User: How can a helical binder grip a site where greasy side chains lie among charges and backbone groups that need polar partners? The target is a YbaK/aminoacyl-tRNA synthetase-associated domain-containing protein from a Patescibacteria bacterium.

Target: MSKQHRDTILHMVRERNLPHKHDVHEPVRTSQEASDLRGVSMSSGAKAIVVRGKKSKESWLVVIPADRKVDMKTIQQVVGEKLSFHPDVENEFDCEPGSVPPFGSVLGLQTYADNNLEDTLNFNIGLRTDSLQISKTDYLSLETPILGNFSINL

Starting 67-residue minibinder: IKLGPGPLSSAEVQRLQQEALRRGPEIIPFVEEVLRTHPFESAIAEHRVRAALEILRIRADIEREQQ

This is the structural model for those sequences.
Amino acid sequence: MSKQHRDTILHMVRERNLPHKHDVHEPVRTSQEASDLRGVSMSSGAKAIVVRGKKSKESWLVVIPADRKVDMKTIQQVVGEKLSFHPDVENEFDCEPGSVPPFGSVLGLQTYADNNLEDTLNFNIGLRTDSLQISKTDYLSLETPILGNFSINL
Amino acid sequence: IKLGPGPLSSAEVQRLQQEALRRGPEIIPFVEEVLRTHPFESAIAEHRVRAALEILRIRADIEREQQ
């Protein structure tokens, strides 16, 4: 259930007493809608994208600034096989449209996070109605992703 | 959950993570046994299984809090 992802992520943050802001709001689906509603820059949005290996059918989570696109070539080199964007993320990982959280651990996926992420991150947590703001430092301490240059300019 | 005889591969770990998340807290003892007894191909693979265990424990805590 998409509610389960939200509840799990909020529990992780609260257990560690991390500074955070949880907003409940009208449903958003796109990064632009989310930025407009939250009153933050699109570059502070963390966009979580699921890619899938053409050979292995294994999946990975790529987390990049919302105003950039995935560097698919670099991700393929690091993962070691050709990739495609996952065709059915919402159903397979039980997330509402546009609400994939940047926590592969919650989804059963290894996370690759872009070095260009800003110092404060904004993202949905499994539901289109729930947003979380935390520092990049705290995000990295919670998820411990593999870091690299995984995005390019739009 | 089916695991091969050698060190746990990335694909096996992903299947284990996803099955563990599907099953929920009841599978915690199995995940703990895997961590105790199975070799892993890499430190990253081991970390992924430890992360799954952490998530399962959180879900168990949430379930108790709702009772």
């Amino acid at each position: 259930m998409s509610k389960q992802h939200r509840d799990t992520i909020l529990h992780m943050v609260r257990e560690r007493n991390l500074p955070h802001k949880h907003d409940v709001h009208e449903p958003v689906r796109t990064s632009q809608e989310a930025s407009d509603l939250r009153g933050v820059s699109m570059s502070s949005g963390a966009k979580a994208i699921v890619v899938r290996g053409k050979k292995s059918k294994e999946s990975w989570l790529v987390v990049i600034p919302a105003d950039r696109k995935v560097d698919m070539k670099t991700i393929q080199q690091v993962v070691g096989e050709k990739l495609s964007f996952h065709p059915d993320v919402e159903n397979e990982f039980d997330c509402e449209p546009g609400s994939v959280p940047p926590f592969g651990s919650v989804l059963g996926l290894q996370t690759y996070a872009d070095n260009n992420l800003e110092d404060t991150l904004n993202f949905n947590i499994g539901l289109r109605t729930d947003s979380l703001q935390i520092s990049k430092t705290d995000y990295l301490s919670l998820e411990t992703p593999i870091l690299g240059n995984f995005s390019i300019n739009l | 959950i089916k695991l091969g005889p050698g060190p746990l591969s990335s694909a096996e770990v992903q299947r284990l993570q996803q099955e563990a998340l599907r099953r929920g807290p009841e599978i915690i003892p199995f995940v703990e046994e895997v961590l105790r007894t199975h070799p892993f191909e890499s430190a990253i693979a081991e970390h992924r299984v430890r992360a799954a265990l952490e998530i399962l424990r959180i879900r168990a805590d949430i379930e108790r809090e709702q009772q």

Expert: It must bury hydrophobic surface while satisfying the polar groups it covers. Here the binder's first helix lies along the target's Glu58, Ser59, Leu107 and Gly108, and its third reaches the target helix bearing Gln4, Thr8 and His11. All structures and changes in binding are computed, not measured. Each variant carries swaps in the binder and is compared with the parent, the best design so far.

User: Does p.Arg59Gln retain less affinity than the parent?

Expert: Yes, less is predicted. Arginine rests against target Gln4 and hydrogen-bonds to it. The shorter glutamine only grazes it, probably lacking the reach.

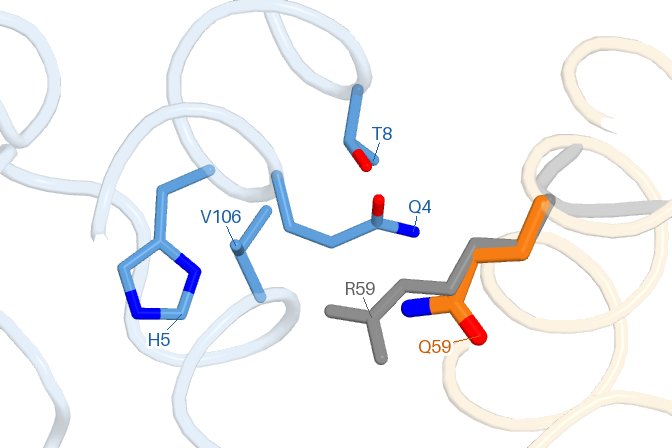
Close-up of p.Arg59Gln near target Gln4 and Thr8, with the old side chain gray, the new one orange and target residues blue. In every panel, a dashed line is a polar contact in that particular model; the text follows the consensus of the predictions, so the two can differ.

User: What does p.Leu21Phe/p.Ile55Glu/p.Glu65Arg do to affinity?

Expert: It sharply reduces predicted affinity, and no reliable bound arrangement emerges. In the parent, binder Leu21 meets target Leu107 and binder Ile55 covers target Thr8. Added bulk or a buried charge could disrupt these contacts, but neither is tested alone.

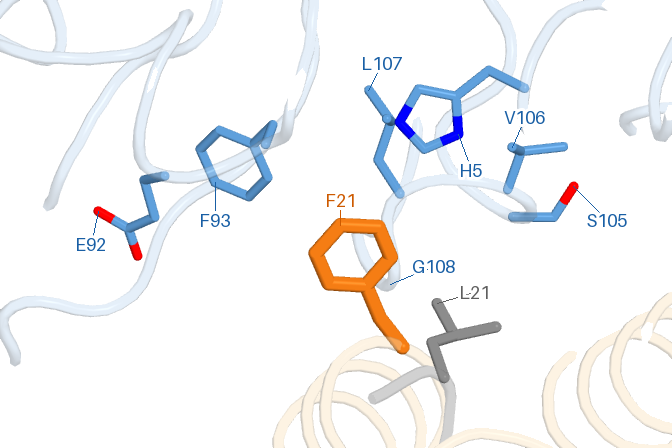
Close-up of p.Leu21Phe near target Val106, Leu107 and Gly108.

User: Does p.Ile62Gln strengthen binding?

Expert: No, modelled binding gets much weaker. Isoleucine lies against target Asp7 and His11, whereas glutamine only skims that helix, and distant contacts with target Glu58 and Ile146 disappear. A hydrophobic side chain here seems to help seat the whole binder.

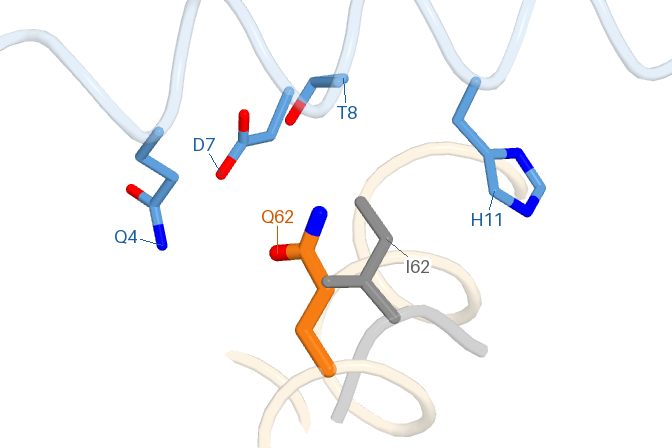
Close-up of p.Ile62Gln near target Asp7, Thr8 and His11.

User: Consider p.Ile27Met/p.Ala51Gln. Does it raise, lower or preserve binding?

Expert: It raises predicted binding and becomes the parent. Binder Ala51 hardly reaches target Ser105; glutamine nestles against it and hydrogen-bonds to target Thr144 and the Glu143 backbone. Binder position 27 makes no lasting contact either way, so the glutamine is the likelier contributor, though it is not isolated.

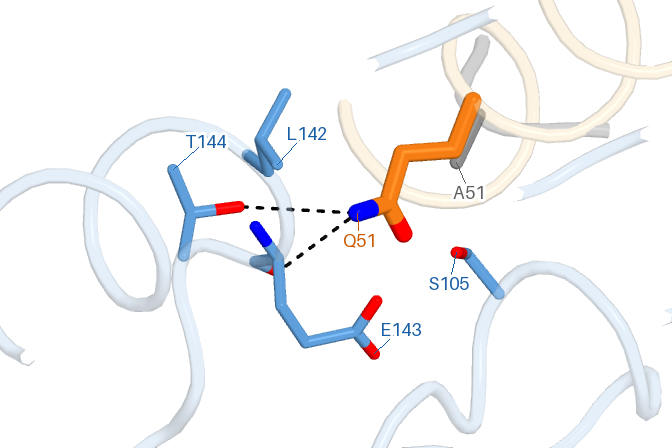
Close-up of p.Ala51Gln near target Ser105, Glu143 and Thr144.

User: Is p.Gln14Asn/p.Leu21Asp/p.Gln66Ser tighter or looser than the parent?

Expert: Much looser, by prediction. Binder Gln14 hydrogen-bonds to the backbone of target Ser59, while the shorter asparagine bonds to target Glu58 instead. Binder Asp21 puts a charge against hydrophobic target Leu107. Either could be costly.

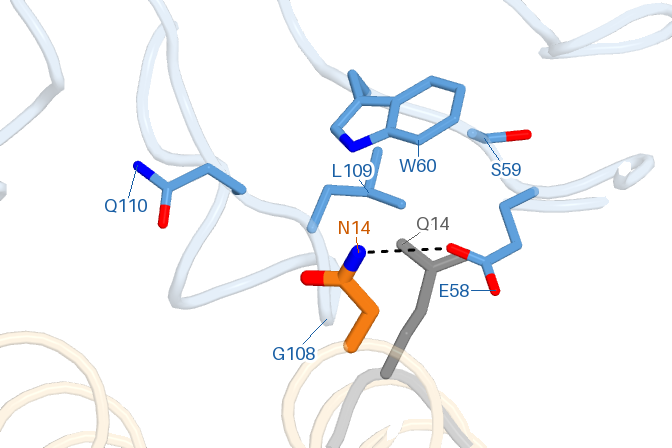
Close-up of p.Gln14Asn near target Glu58 and Ser59.

User: Does p.Gln17Asn/p.Ile58Phe/p.Arg59Asn retain less affinity?

Expert: Yes, far less is predicted, and the binder cannot be placed with confidence. Binder Ile58 fits among target Thr8, His11 and Met12, where a ring may be too large. The asparagines also shorten side chains that reached target Gly108 and Gln4.

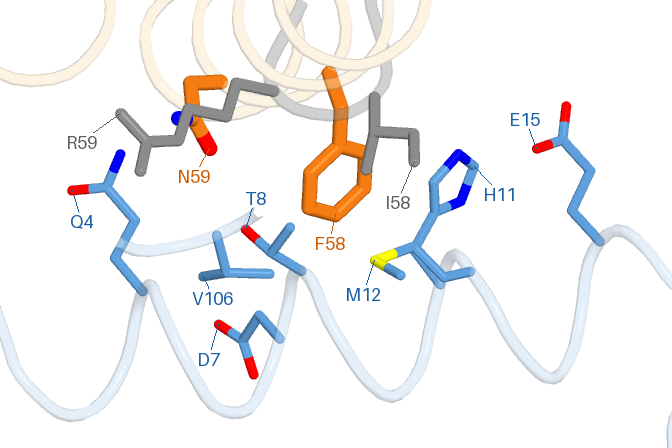
Close-up of p.Ile58Phe/p.Arg59Asn near target Gln4, Thr8, His11 and Met12.

User: What does p.Ala45Leu do to affinity?

Expert: It raises computed affinity and is carried forward. Neither side chain, in the binder's third helix, keeps a contact with the target, so the contacts do not explain the gain.

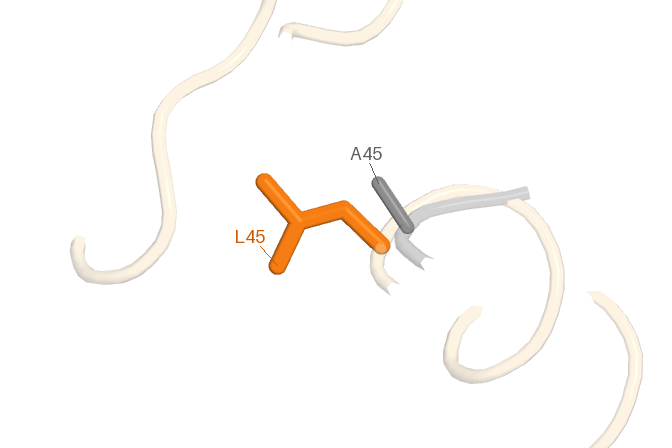
Close-up of p.Ala45Leu, with no target residue near enough to draw.

User: Does p.Arg59Gln/p.Asp61Glu strengthen binding?

Expert: No, predicted binding stays about level, and the parent remains. Binder Gln59 lacks the hydrogen bond to target Gln4, but the longer Glu61 gains one to target His11, though still near like-charged target Glu15. Since p.Arg59Gln alone lost ground earlier, the glutamate may be compensating.

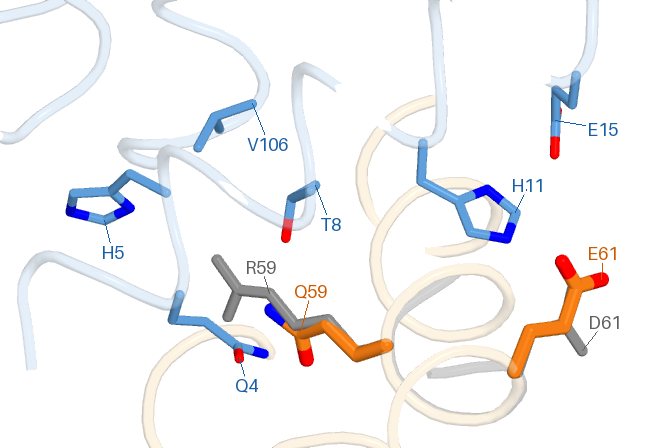
Close-up of p.Arg59Gln/p.Asp61Glu near target Gln4, His11 and Glu15.

User: Does p.Gln18Leu/p.Gln66Tyr raise, lower or preserve binding?

Expert: It roughly preserves modelled binding, and neither swap is kept. Binder Leu18 still lies against target Gly108 without glutamine's hydrogen bond to its backbone, suggesting that bond is dispensable. Binder position 66 only brushes target Asp7 either way.

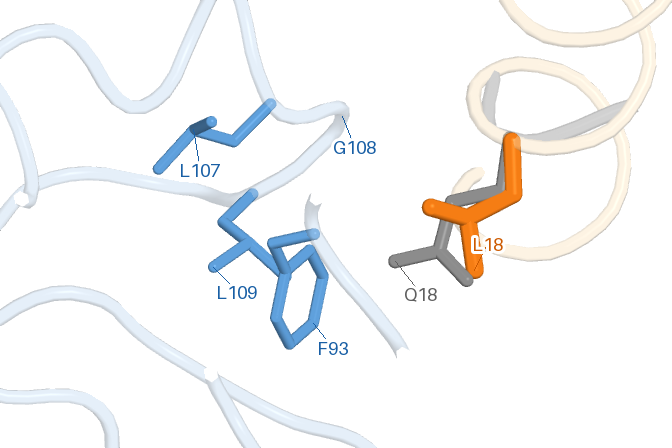
Close-up of p.Gln18Leu near target Leu107 and Gly108.

User: Is p.Leu21Val/p.Arg48Gln tighter or looser?

Expert: Looser, in the prediction. The shorter binder Val21 gives up leucine's snug contact with target Leu107. Binder Gln48 stays against target Gln110 and adds a hydrogen bond, so the lost hydrophobic reach is the more obvious suspect.

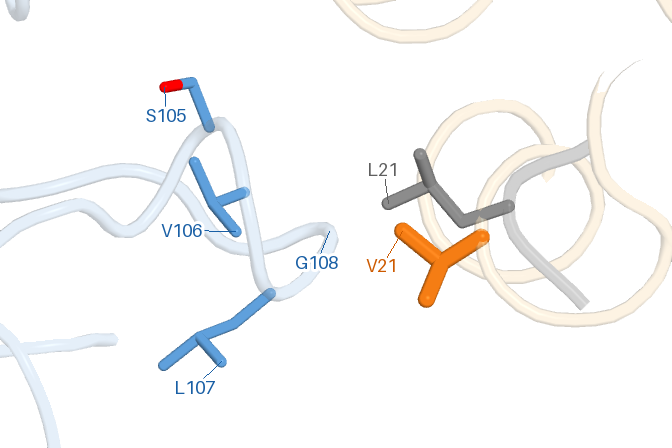
Close-up of p.Leu21Val near target Val106, Leu107 and Gly108.

User: Does p.Ile44Val/p.Glu54Asp retain less affinity?

Expert: No, about the same is expected, and the parent stands. Binder Val44 draws back from target Ile146, and binder Asp54 loses glutamate's salt bridge to target Arg16. Neither contact appears essential.

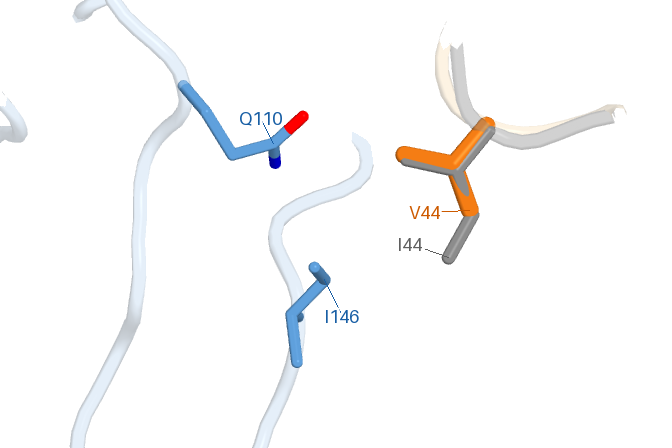
Close-up of p.Ile44Val near target Gln110 and Ile146.

User: What does p.Ser10Val/p.Gln17Tyr/p.Asp61Asn do to affinity?

Expert: It greatly reduces predicted affinity. Binder Tyr17 adds a hydrogen bond to the target Ser105 backbone, and binder Asn61 removes a charge near target Glu15. But valine cannot replace serine's bond to target Glu58, and binder Gln14 loses its bond to target Ser59. Those losses may outweigh the gains.

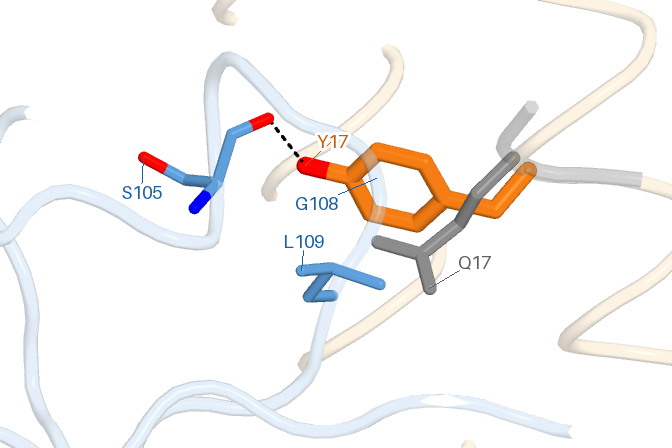
Close-up of p.Gln17Tyr near target Ser105 and Gly108.

User: Does p.Ala11Ile/p.Gln14Glu/p.Arg59Glu strengthen binding?

Expert: No, computed binding is far weaker, with no dependable placement of the binder. In the parent's geometry, binder Glu14 would face like-charged target Glu58, Ile11 would add bulk nearby, and Glu59 would replace the arginine bonded to target Gln4. Their effects cannot be separated.

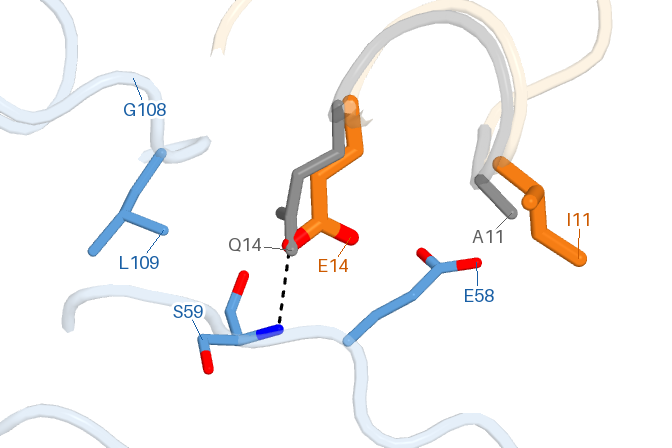
Close-up of p.Ala11Ile/p.Gln14Glu near target Glu58 and Ser59.

User: Consider p.Gln14Thr/p.Gln17Met. Does it raise, lower or preserve binding?

Expert: It lowers predicted binding greatly. Binder Met17 keeps the contact with target Gly108, but binder Thr14 scarcely meets target Glu58 and loses the bond to the Ser59 backbone. Threonine is probably too short.

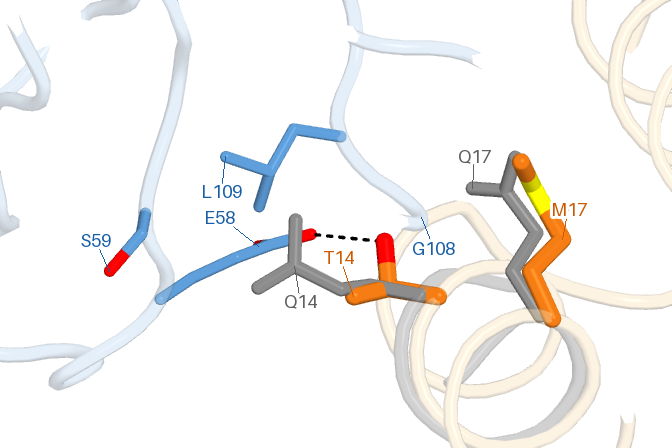
Close-up of p.Gln14Thr/p.Gln17Met near target Glu58, Ser59 and Gly108.

User: Is p.Gln17Tyr/p.Ile44Asn/p.Asp61His tighter or looser?

Expert: Neither; modelled affinity roughly matches the parent, which stays. Binder Tyr17 again bonds to the target Ser105 backbone, so it is unlikely to explain the earlier drop alone. Binder Asn44 trades contact with target Ile146 for a hydrogen bond to Gln110, and binder His61 leans on target His11.

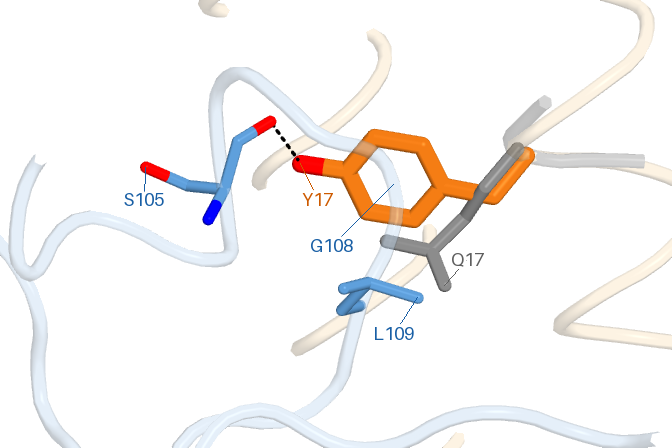
Close-up of p.Gln17Tyr near target Ser105 and Gly108.

User: Does p.Gln14Lys retain less affinity?

Expert: Yes, far less is predicted. Lysine forms a salt bridge with target Glu58 but abandons target Ser59. Binder Ser10 also loses its bond to Glu58, and binder Leu21 leaves target Leu107. An exposed ion pair apparently cannot replace that network.

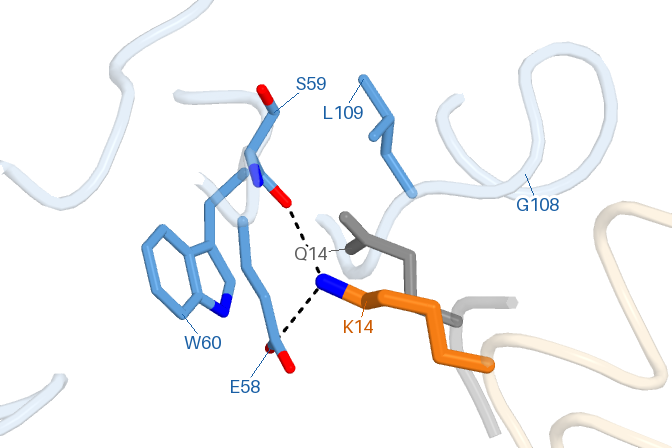
Close-up of p.Gln14Lys near target Glu58 and Ser59.

User: What does p.Ser9Pro/p.Gln14Tyr/p.Asp61Glu do to affinity?

Expert: It raises predicted affinity and becomes the parent. Binder Tyr14 keeps glutamine's contacts with target Glu58 and Ser59, including the backbone bond, and extends to target Leu109. Binder Glu61 bonds to target His11, while Pro9 sits in a binder loop without lasting target contact. The larger buried surface is a plausible cause, but no swap is isolated.

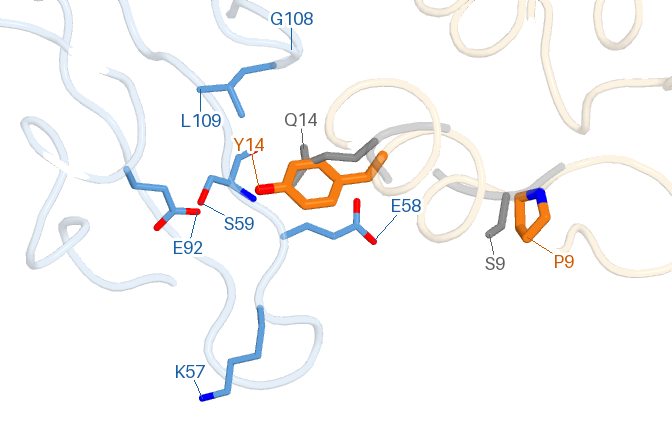
Close-up of p.Ser9Pro/p.Gln14Tyr near target Glu58, Ser59 and Leu109.

User: Does p.Gln51Tyr strengthen binding?

Expert: No, computed binding gets far weaker, and no trustworthy complex emerges. Glutamine fits against target Ser105 and bonds to target Glu143 and Thr144. A rigid ring probably cannot fit there or reproduce those bonds.

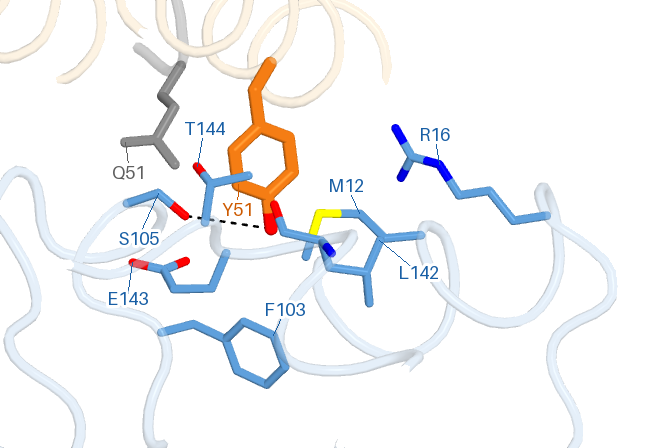
Close-up of p.Gln51Tyr near target Ser105, Glu143 and Thr144.

User: Which design is best overall?

Expert: The one carrying p.Ser9Pro/p.Gln14Tyr/p.Ile27Met/p.Ala45Leu/p.Ala51Gln/p.Asp61Glu. It is predicted to bind far better than the start, with a confidently modelled interface.

Final sequence: IKLGPGPLPSAEVYRLQQEALRRGPEMIPFVEEVLRTHPFESAILEHRVRQALEILRIRAEIEREQQ

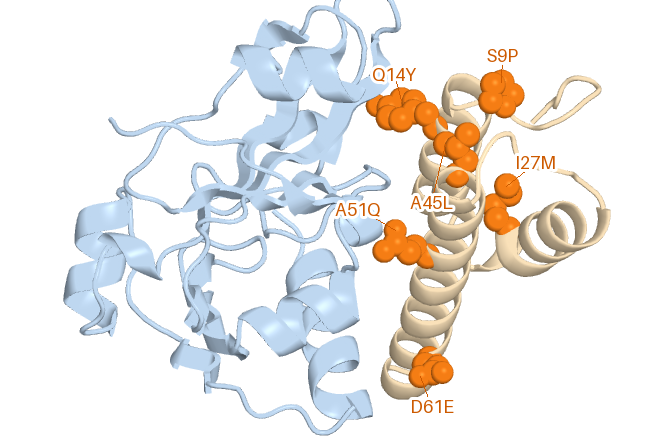
The final complex, with the target pale blue, the binder pale orange and side chains that differ from the start as orange spheres.

User: What does this target want from a binder?

Expert: In the binder's first helix, the predictions favor tyrosine or glutamine at 14, reaching the target Ser59 backbone, with Ser10 bonding to target Glu58 and Leu21 covering target Leu107. In the third, they favor Gln51 bonding to target Glu143 and Thr144, hydrophobic isoleucines at 55, 58 and 62 along the target helix around Thr8 and His11, and Arg59 beside target Gln4. Glu61 suits target His11, and Leu45 helps for reasons the contacts leave open. Binder positions 18, 44, 54 and 66 appear more forgiving.

The clearest predicted penalties come from lysine at 14, tyrosine at 51 and glutamine at 62. Short or acidic residues at 14 and replacements for Leu21, Ile55 or Ile58 also look risky, though they appear only alongside other swaps.